Scientist: The target is proteic killer suppression protein: MLVIFERDYLKELYDNGQASDKKHRFQPQIVRKYTRVIDLMNEVQNVQTLTQYGSLHYEKLHGDKAGLSSVRVNDQYRIEFREILKGEQTIAEVVSITELSNHYK

The starting nanobody, numbered sequentially, is: QVQLVESGGGLVQPGRSLRLSCAASGYTFRIFLMAWYRQAPGKQRELVASIATGFAPIYADSVKGRFTISRDNGKNTVYLQMNSLKPEDTAVYYCNVRSGGYWGQGTQVTVSS

Predicted complex (target, then binder):
């Protein structure tokens, strides 16, 4: 599946293992798990296949974040993303990563 | 050149077991995701099971509890243990590495009285 990063720090975490922005310094264990989830997103065919991984706890977000989806990194962090649909598709084959978010904030 | 070689297919009676193997060769990096697909005559190819490093395996609903995917750690070999085989499991089974990237030639599994 195609993965796009909406913010520089998200791409830097995946590519370099750390972000240059001081506001986005995460523990190495979180970065490793984030990277593994992004690797899985790159390897699966679409979001439907992604939803079959139970440990990810895929969900569509509501309220202020309606239109976004999330998957879990650990007890504290999740990856939030947009599902990009082309034409009349009902299952996304492109995702756009918006945030590595603290789950309890 | 990356090559995938499936083996272990055959003709078996309903209720019996088969174990499929897929050996990947021609590259030196670790493979993150390996999968088994199957295609019955006149049907679309469907995902049977997949295994990715660090994640629990996933299975098609029709095979849950009967089939087990496994992988030899540090090696590029994936297995599909198929128990309690049914006639509807009859298909060509394909090994896949990386979604849509590398495919084997397939191995025929036929479950018939």
């Amino acid at each position: 599946m195609l993965v796009i990063f909406e913010r520089d720090y998200l791409k830097e975490l995946y590519d370099n293992g750390q972000a240059s922005d001081k506001k986005h310094r995460f523990q190495p264990q979180i970065v490793r798990k984030y990277t593994r989830v992004i690797d899985l997103m790159n390897e699966v065919q679409n979001v439907q296949t992604l939803t079959q991984y139970g440990s990810l706890h895929y969900e569509k977000l509501h309220g202020d974040k309606a239109g976004l989806s999330s998957v879990r990194v650990n007890d504290q962090y999740r990856i939030e993303f947009r599902e990009i649909l082309k034409g009349e598709q009902t299952i996304a084959e492109v995702v756009s990563i918006t945030e590595l978010s603290n789950h309890y904030k | 050149q990356v090559q995938l070689v499936e083996s272990g297919g055959g003709l078996v009676q309903p209720g019996r077991s088969l174990r499929l193997s897929c050996a990947a060769s021609g590259y030196t990096f670790r493979i993150f995701l390996m999968a088994w697909y199957r295609q019955a005559p006149g049907k679309q190819r469907e995902l049977v099971a997949s295994i990715a490093t660090g994640f629990a395996p996933i299975y098609a609903d029709s095979v849950k509890g009967r089939f087990t995917i496994s992988r030899d750690n540090g090696k590029n070999t994936v297995y599909l243990q198929m128990n309690s085989l049914k006639p509807e499991d009859t298909a060509v089974y394909y090994c896949n590495v990386r979604s849509g990237g590398y495919w084997g030639q397939g191995t025929q599994v036929t479950v018939s009285s």

Colleague: All structures and binding outcomes here are computed predictions, not measurements.

Scientist: Binder glycine 54 in CDR2 grazes target Arg36. Is swapping it to tyrosine affinity-enhancing, affinity-reducing or affinity-neutral?

Colleague: Strongly affinity-enhancing in the prediction, so it stays. The ring rests against Arg36, probably supplying surface that glycine lacks, although binder Phe55 loses target Leu56.

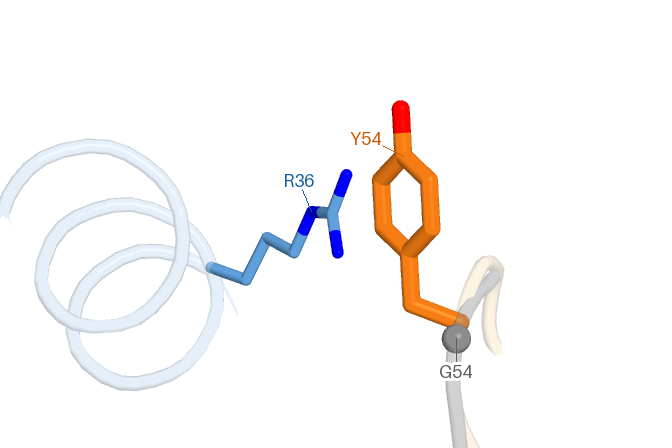
Glycine 54 to tyrosine beside target Arg36, with old side chains gray, new ones orange and target residues blue. In every panel, a dashed line is a polar contact in that particular model; the text goes by what most predictions agree on, which may be fewer bonds.

Scientist: Binder leucine 33 in CDR1 contacts target Glu43. With isoleucine there, would the complex be more or less stable?

Colleague: Less stable as modelled, so leucine stays. Isoleucine touches target Leu40, Glu43 and Val44, and binder Arg30 gains a salt bridge to target Asp39. However, binder Ser50 loses its hydrogen bond to target Tyr53, which may outweigh those gains.

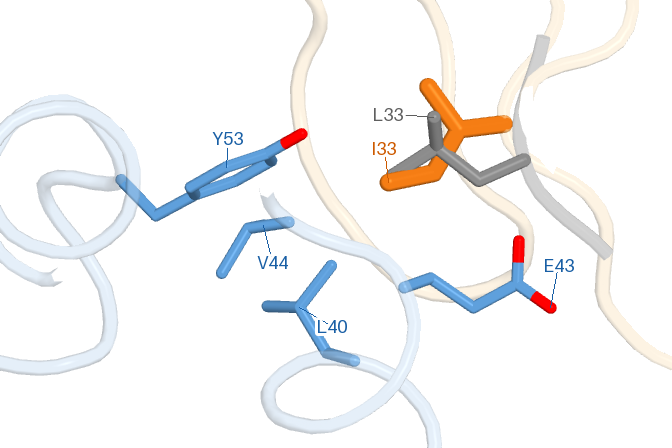
Leucine 33 to isoleucine, with target Leu40, Glu43, Val44 and Tyr53.

Scientist: Does swapping binder tyrosine 54, against target Arg36, to methionine give tighter binding than the best design so far?

Colleague: No; predicted binding is far weaker, and no reliable pose emerges. A flexible chain may be a poor substitute for a flat ring against arginine.

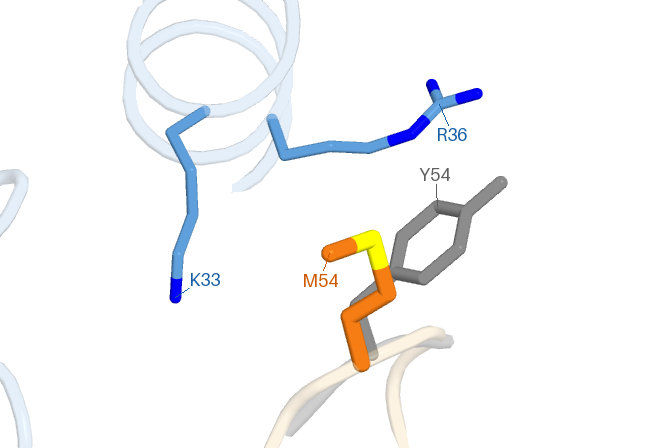
Tyrosine 54 to methionine, with target Lys33 and Arg36.

Scientist: Binder phenylalanine 55 in CDR2 nestles among target Arg36, Val37, Leu40 and Tyr53. What's a swap to alanine likely to do to binding?

Colleague: It is expected to diminish it greatly. The mutant's placement is uncertain, but a methyl group presumably cannot cover this largely hydrophobic patch.

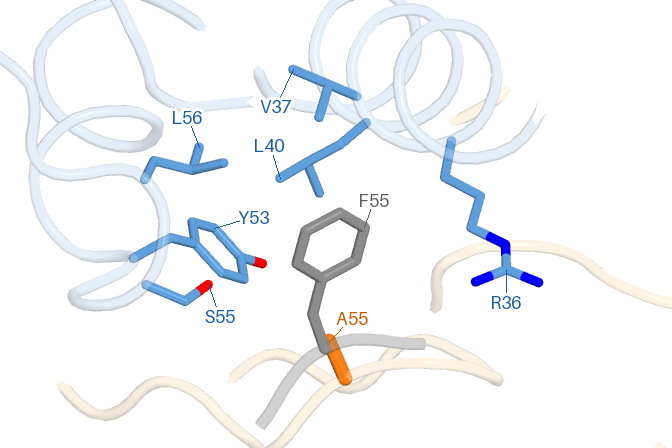
Phenylalanine 55 to alanine, overlaid on the earlier pose, with target Arg36, Val37, Leu40 and Tyr53.

Scientist: On that same patch, how would you categorise phenylalanine 55 to arginine?

Colleague: As sharply reducing predicted affinity, again without a trustworthy pose. Arginine has bulk, but burying its charge beside target Arg36 is probably costly.

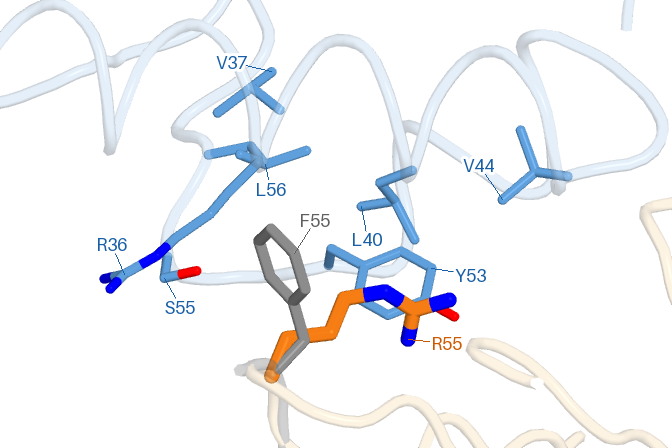
Phenylalanine 55 to arginine, overlaid on the earlier pose, with target Arg36, Val37, Leu40 and Tyr53.

Scientist: Binder serine 99 in CDR3 currently touches target Glu43 and hydrogen-bonds to the backbone of target Val44. Would isoleucine make the complex more or less stable?

Colleague: Less stable, by prediction. Isoleucine makes no lasting target contact, though binder Phe55 regains target Leu56. Its branched bulk may fit poorly here.

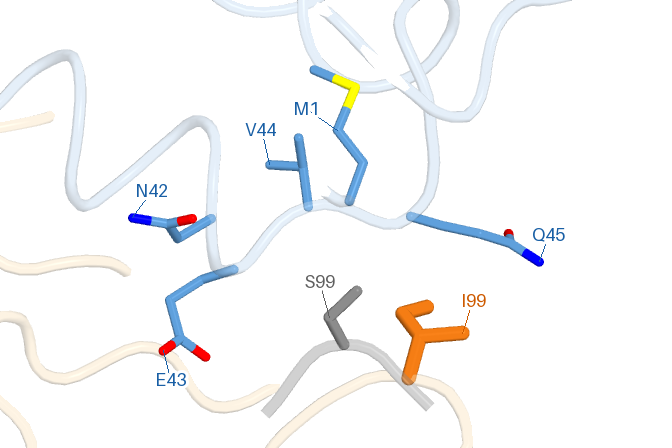
Serine 99 to isoleucine, with target Glu43, Val44 and Gln45.

Scientist: Binder tyrosine 59 in CDR2 just brushes target Gln52. Does the leucine mutant bind more tightly?

Colleague: No; computed binding is weaker. Leucine has no persistent target contact, but losing so faint a touch hardly explains the result.

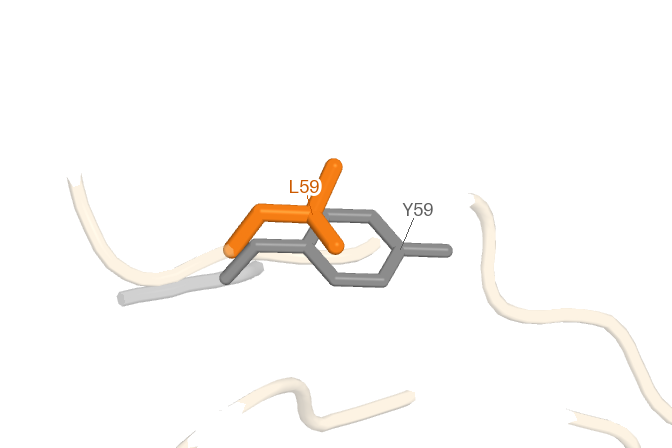
Tyrosine 59 to leucine, with no target residue near enough to draw.

Scientist: What's phenylalanine 55 to tryptophan likely to do, where the binder meets target Arg36, Val37, Leu40 and Tyr53?

Colleague: Diminish binding, the prediction says. Tryptophan keeps those partners and adds target Leu56, so the contacts alone don't explain it. Perhaps the larger ring sits less comfortably.

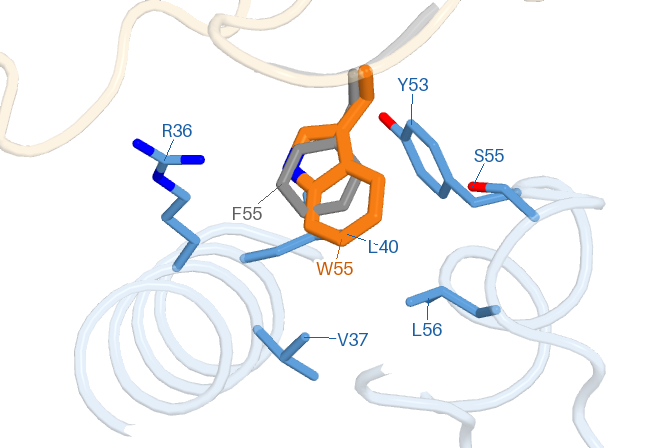
Phenylalanine 55 to tryptophan, with target Arg36, Val37, Leu40, Tyr53 and Leu56.

Scientist: Categorise two binder swaps together: phenylalanine 32 to leucine in CDR1, and serine 99 to glycine. The phenylalanine lies against target Asp39, Leu40 and Glu43; the serine engages target Glu43 and Val44.

Colleague: About affinity-neutral as modelled, so neither is kept. Leucine retains Asp39 and Glu43, while glycine forms a backbone-to-backbone hydrogen bond with Glu43. The swaps could each be harmless, or could cancel out.

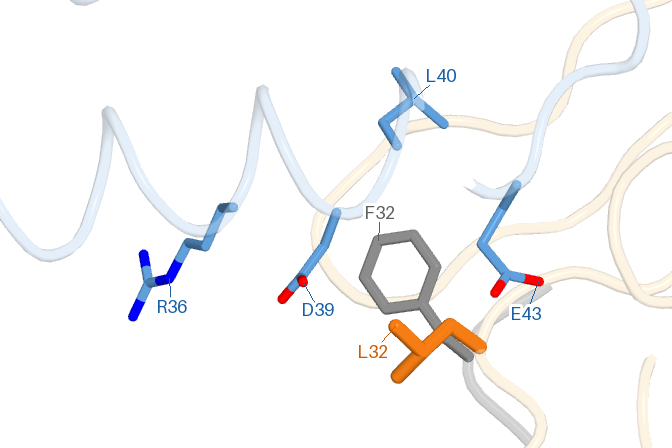
Phenylalanine 32 to leucine, with target Arg36, Asp39, Leu40 and Glu43.

Scientist: Take binder phenylalanine 55 to tyrosine, on its hydrophobic patch, plus isoleucine 58 to aspartate, where CDR2 meets target Gln52 and Tyr53. Is the complex more or less stable?

Colleague: Much less stable in the prediction, with no dependable pose. Both swaps add polarity where nonpolar side chains sat, a plausible cost, but their effects can't be separated.

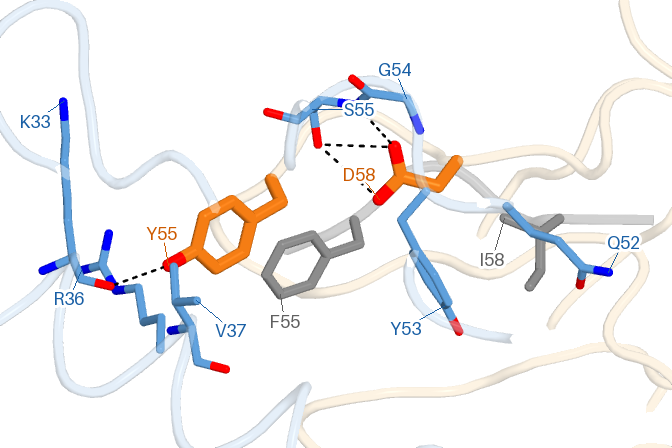
Phenylalanine 55 to tyrosine and isoleucine 58 to aspartate, with target Arg36, Val37, Gln52 and Tyr53.

Scientist: Binder phenylalanine 29 in CDR1 has no consistent target contact. Does the arginine mutant bind more tightly?

Colleague: Yes, it is predicted to, and it becomes the best design so far. Arginine has no consistent contact either, so the interface offers no direct explanation.

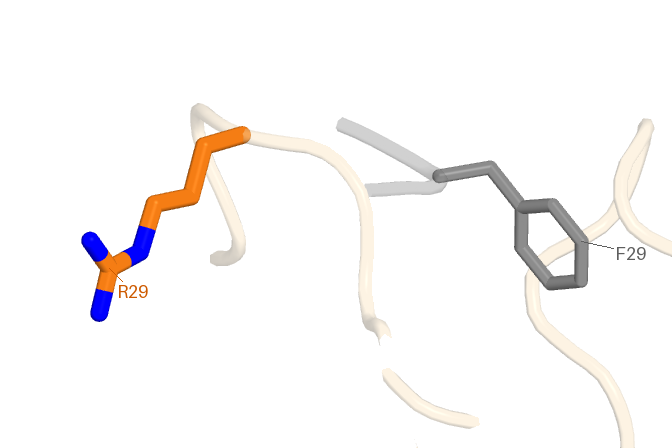
Phenylalanine 29 to arginine, with the old binder overlaid on the new pose and no target residue close enough to show.

Scientist: In that design, binder serine 99 leans on target Gln45. What's a swap to proline likely to do?

Colleague: Enhance predicted binding, so it is carried forward. Proline contacts target Glu43, and binder Arg98 gains a hydrogen bond to that glutamate's backbone, while binder Leu33 loses touch with it. Proline may hold CDR3 in a helpful shape.

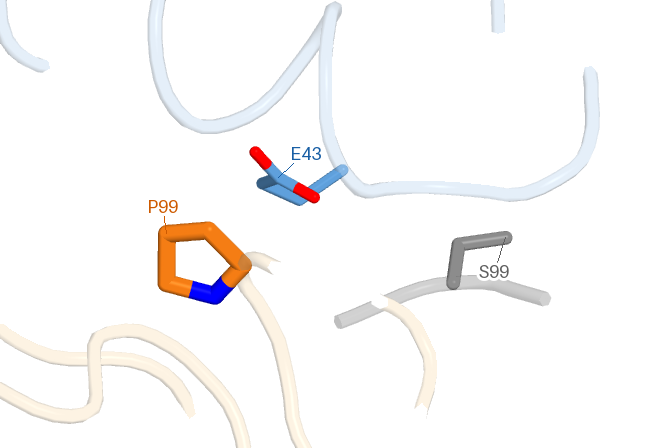
Serine 99 to proline beside target Glu43, with the old binder overlaid on the new pose.

Scientist: Binder phenylalanine 32 still meets target Asp39, Leu40 and Glu43. How would you categorise a swap to tyrosine?

Colleague: Strongly affinity-reducing, as computed. Tyrosine keeps those contacts and hydrogen-bonds to the target backbone at Arg36 and Leu40, while binder Leu33 regains Glu43. These gains don't explain the drop; burying the hydroxyl might cost more than its bonds repay.

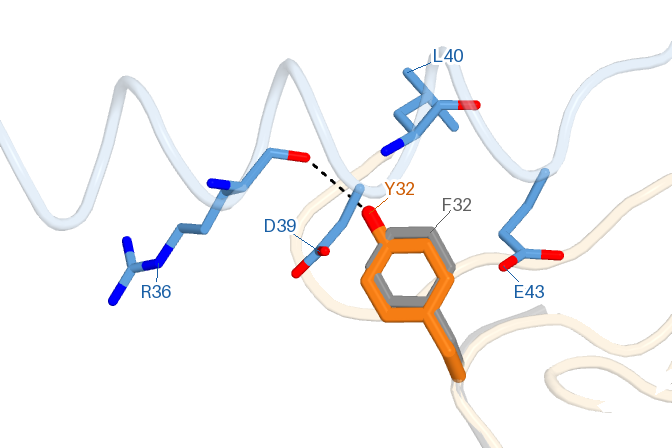
Phenylalanine 32 to tyrosine, with target Arg36, Asp39, Leu40 and Glu43.

Scientist: Binder arginine 98 in CDR3 holds target Glu43 through packing, a salt bridge and a hydrogen bond to its backbone. Would serine leave the complex more or less stable?

Colleague: The modelled complex is less stable. Serine still touches and hydrogen-bonds to Glu43, and binder Leu33 regains contact there, but the lost charge pairing probably matters more.

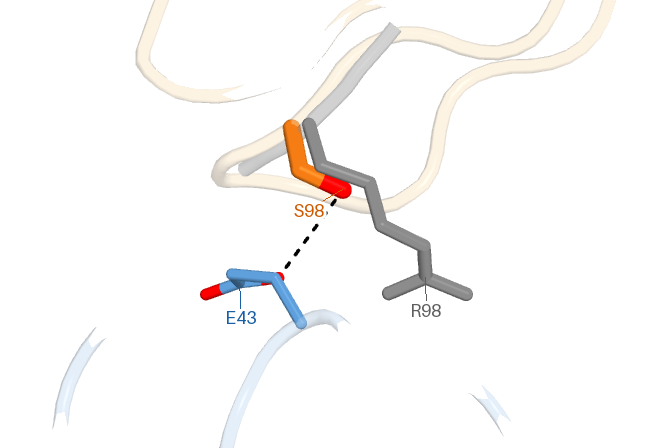
Arginine 98 to serine beside target Glu43.

Scientist: Binder tyrosine 54 still rests on target Arg36. Does returning it to glycine tighten binding?

Colleague: No; predicted binding is far weaker. Glycine only skims Arg36, suggesting that the ring remains important alongside the later swaps.

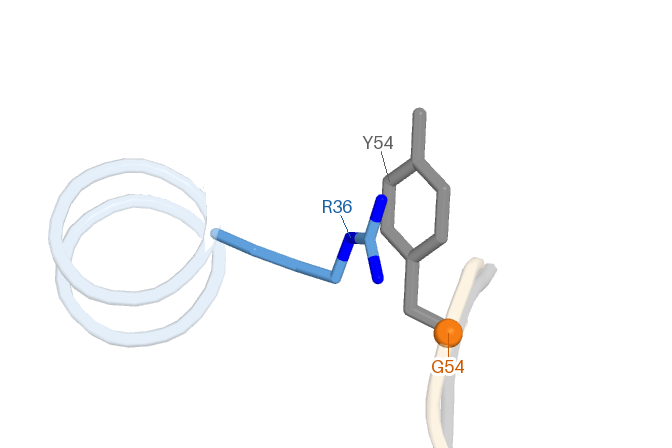
Tyrosine 54 to glycine beside target Arg36.

Scientist: What are binder phenylalanine 32 to isoleucine and serine 50 to alanine likely to do together? The first contacts target Asp39, Leu40 and Glu43; the second, in CDR2, now only grazes target Tyr53.

Colleague: They are expected to enhance binding, and both are kept. Isoleucine retains Asp39 and Glu43, and alanine still grazes Tyr53. Smaller side chains may settle better, but neither swap can be credited alone.

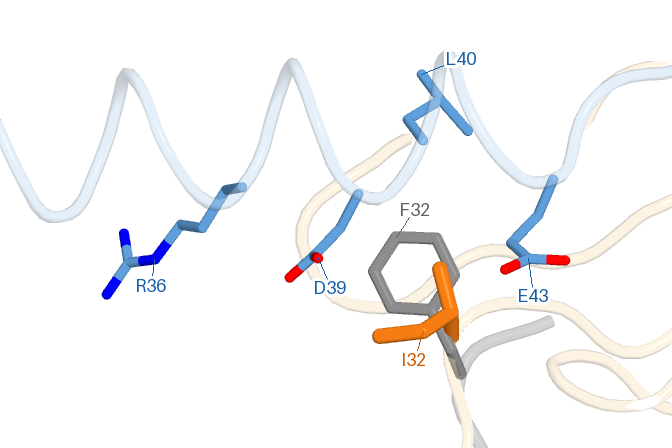
Phenylalanine 32 to isoleucine, with target Arg36, Asp39, Leu40 and Glu43.

Scientist: Which design is best overall?

Colleague: The one carrying Arg29, Ile32, Ala50, Tyr54 and Pro99. Its interface is confidently modelled, and its predicted binding is far better than the starting design's: QVQLVESGGGLVQPGRSLRLSCAASGYTRRIILMAWYRQAPGKQRELVAAIATYFAPIYADSVKGRFTISRDNGKNTVYLQMNSLKPEDTAVYYCNVRPGGYWGQGTQVTVSS

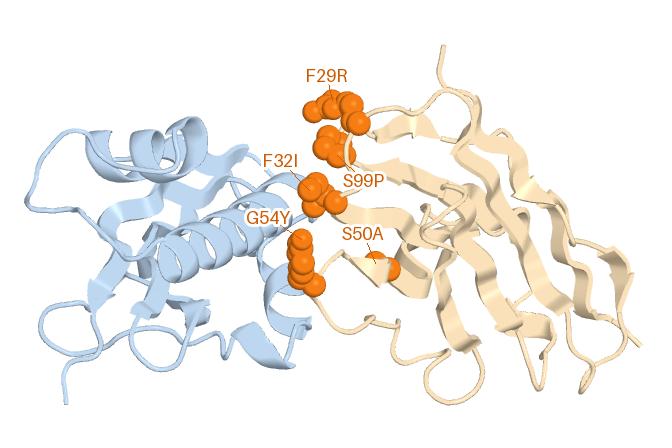
The final complex, with the target pale blue, the binder pale orange and side chains changed from the start as orange spheres.

Scientist: So what does this target want from a binder?

Colleague: The predictions favor CDR2 packing against the target's helices: an aromatic Tyr54 on target Arg36, Phe55 among target Arg36, Val37, Leu40, Tyr53 and Leu56, and a nonpolar Ile58 on target Gln52 and Tyr53. Around target Glu43, they favor the binder's positive Arg98 and rigid Pro99. Binder Ile32 and Ala50 are favored as a pair, and Arg29 for reasons the contacts don't reveal.

On the binder, they argue against glycine or methionine at 54, shrinking, enlarging or charging Phe55, tyrosine at 32, isoleucine at 33 or 99, leucine at 59 and serine at 98. Extra contacts alone are no guarantee of better predicted binding.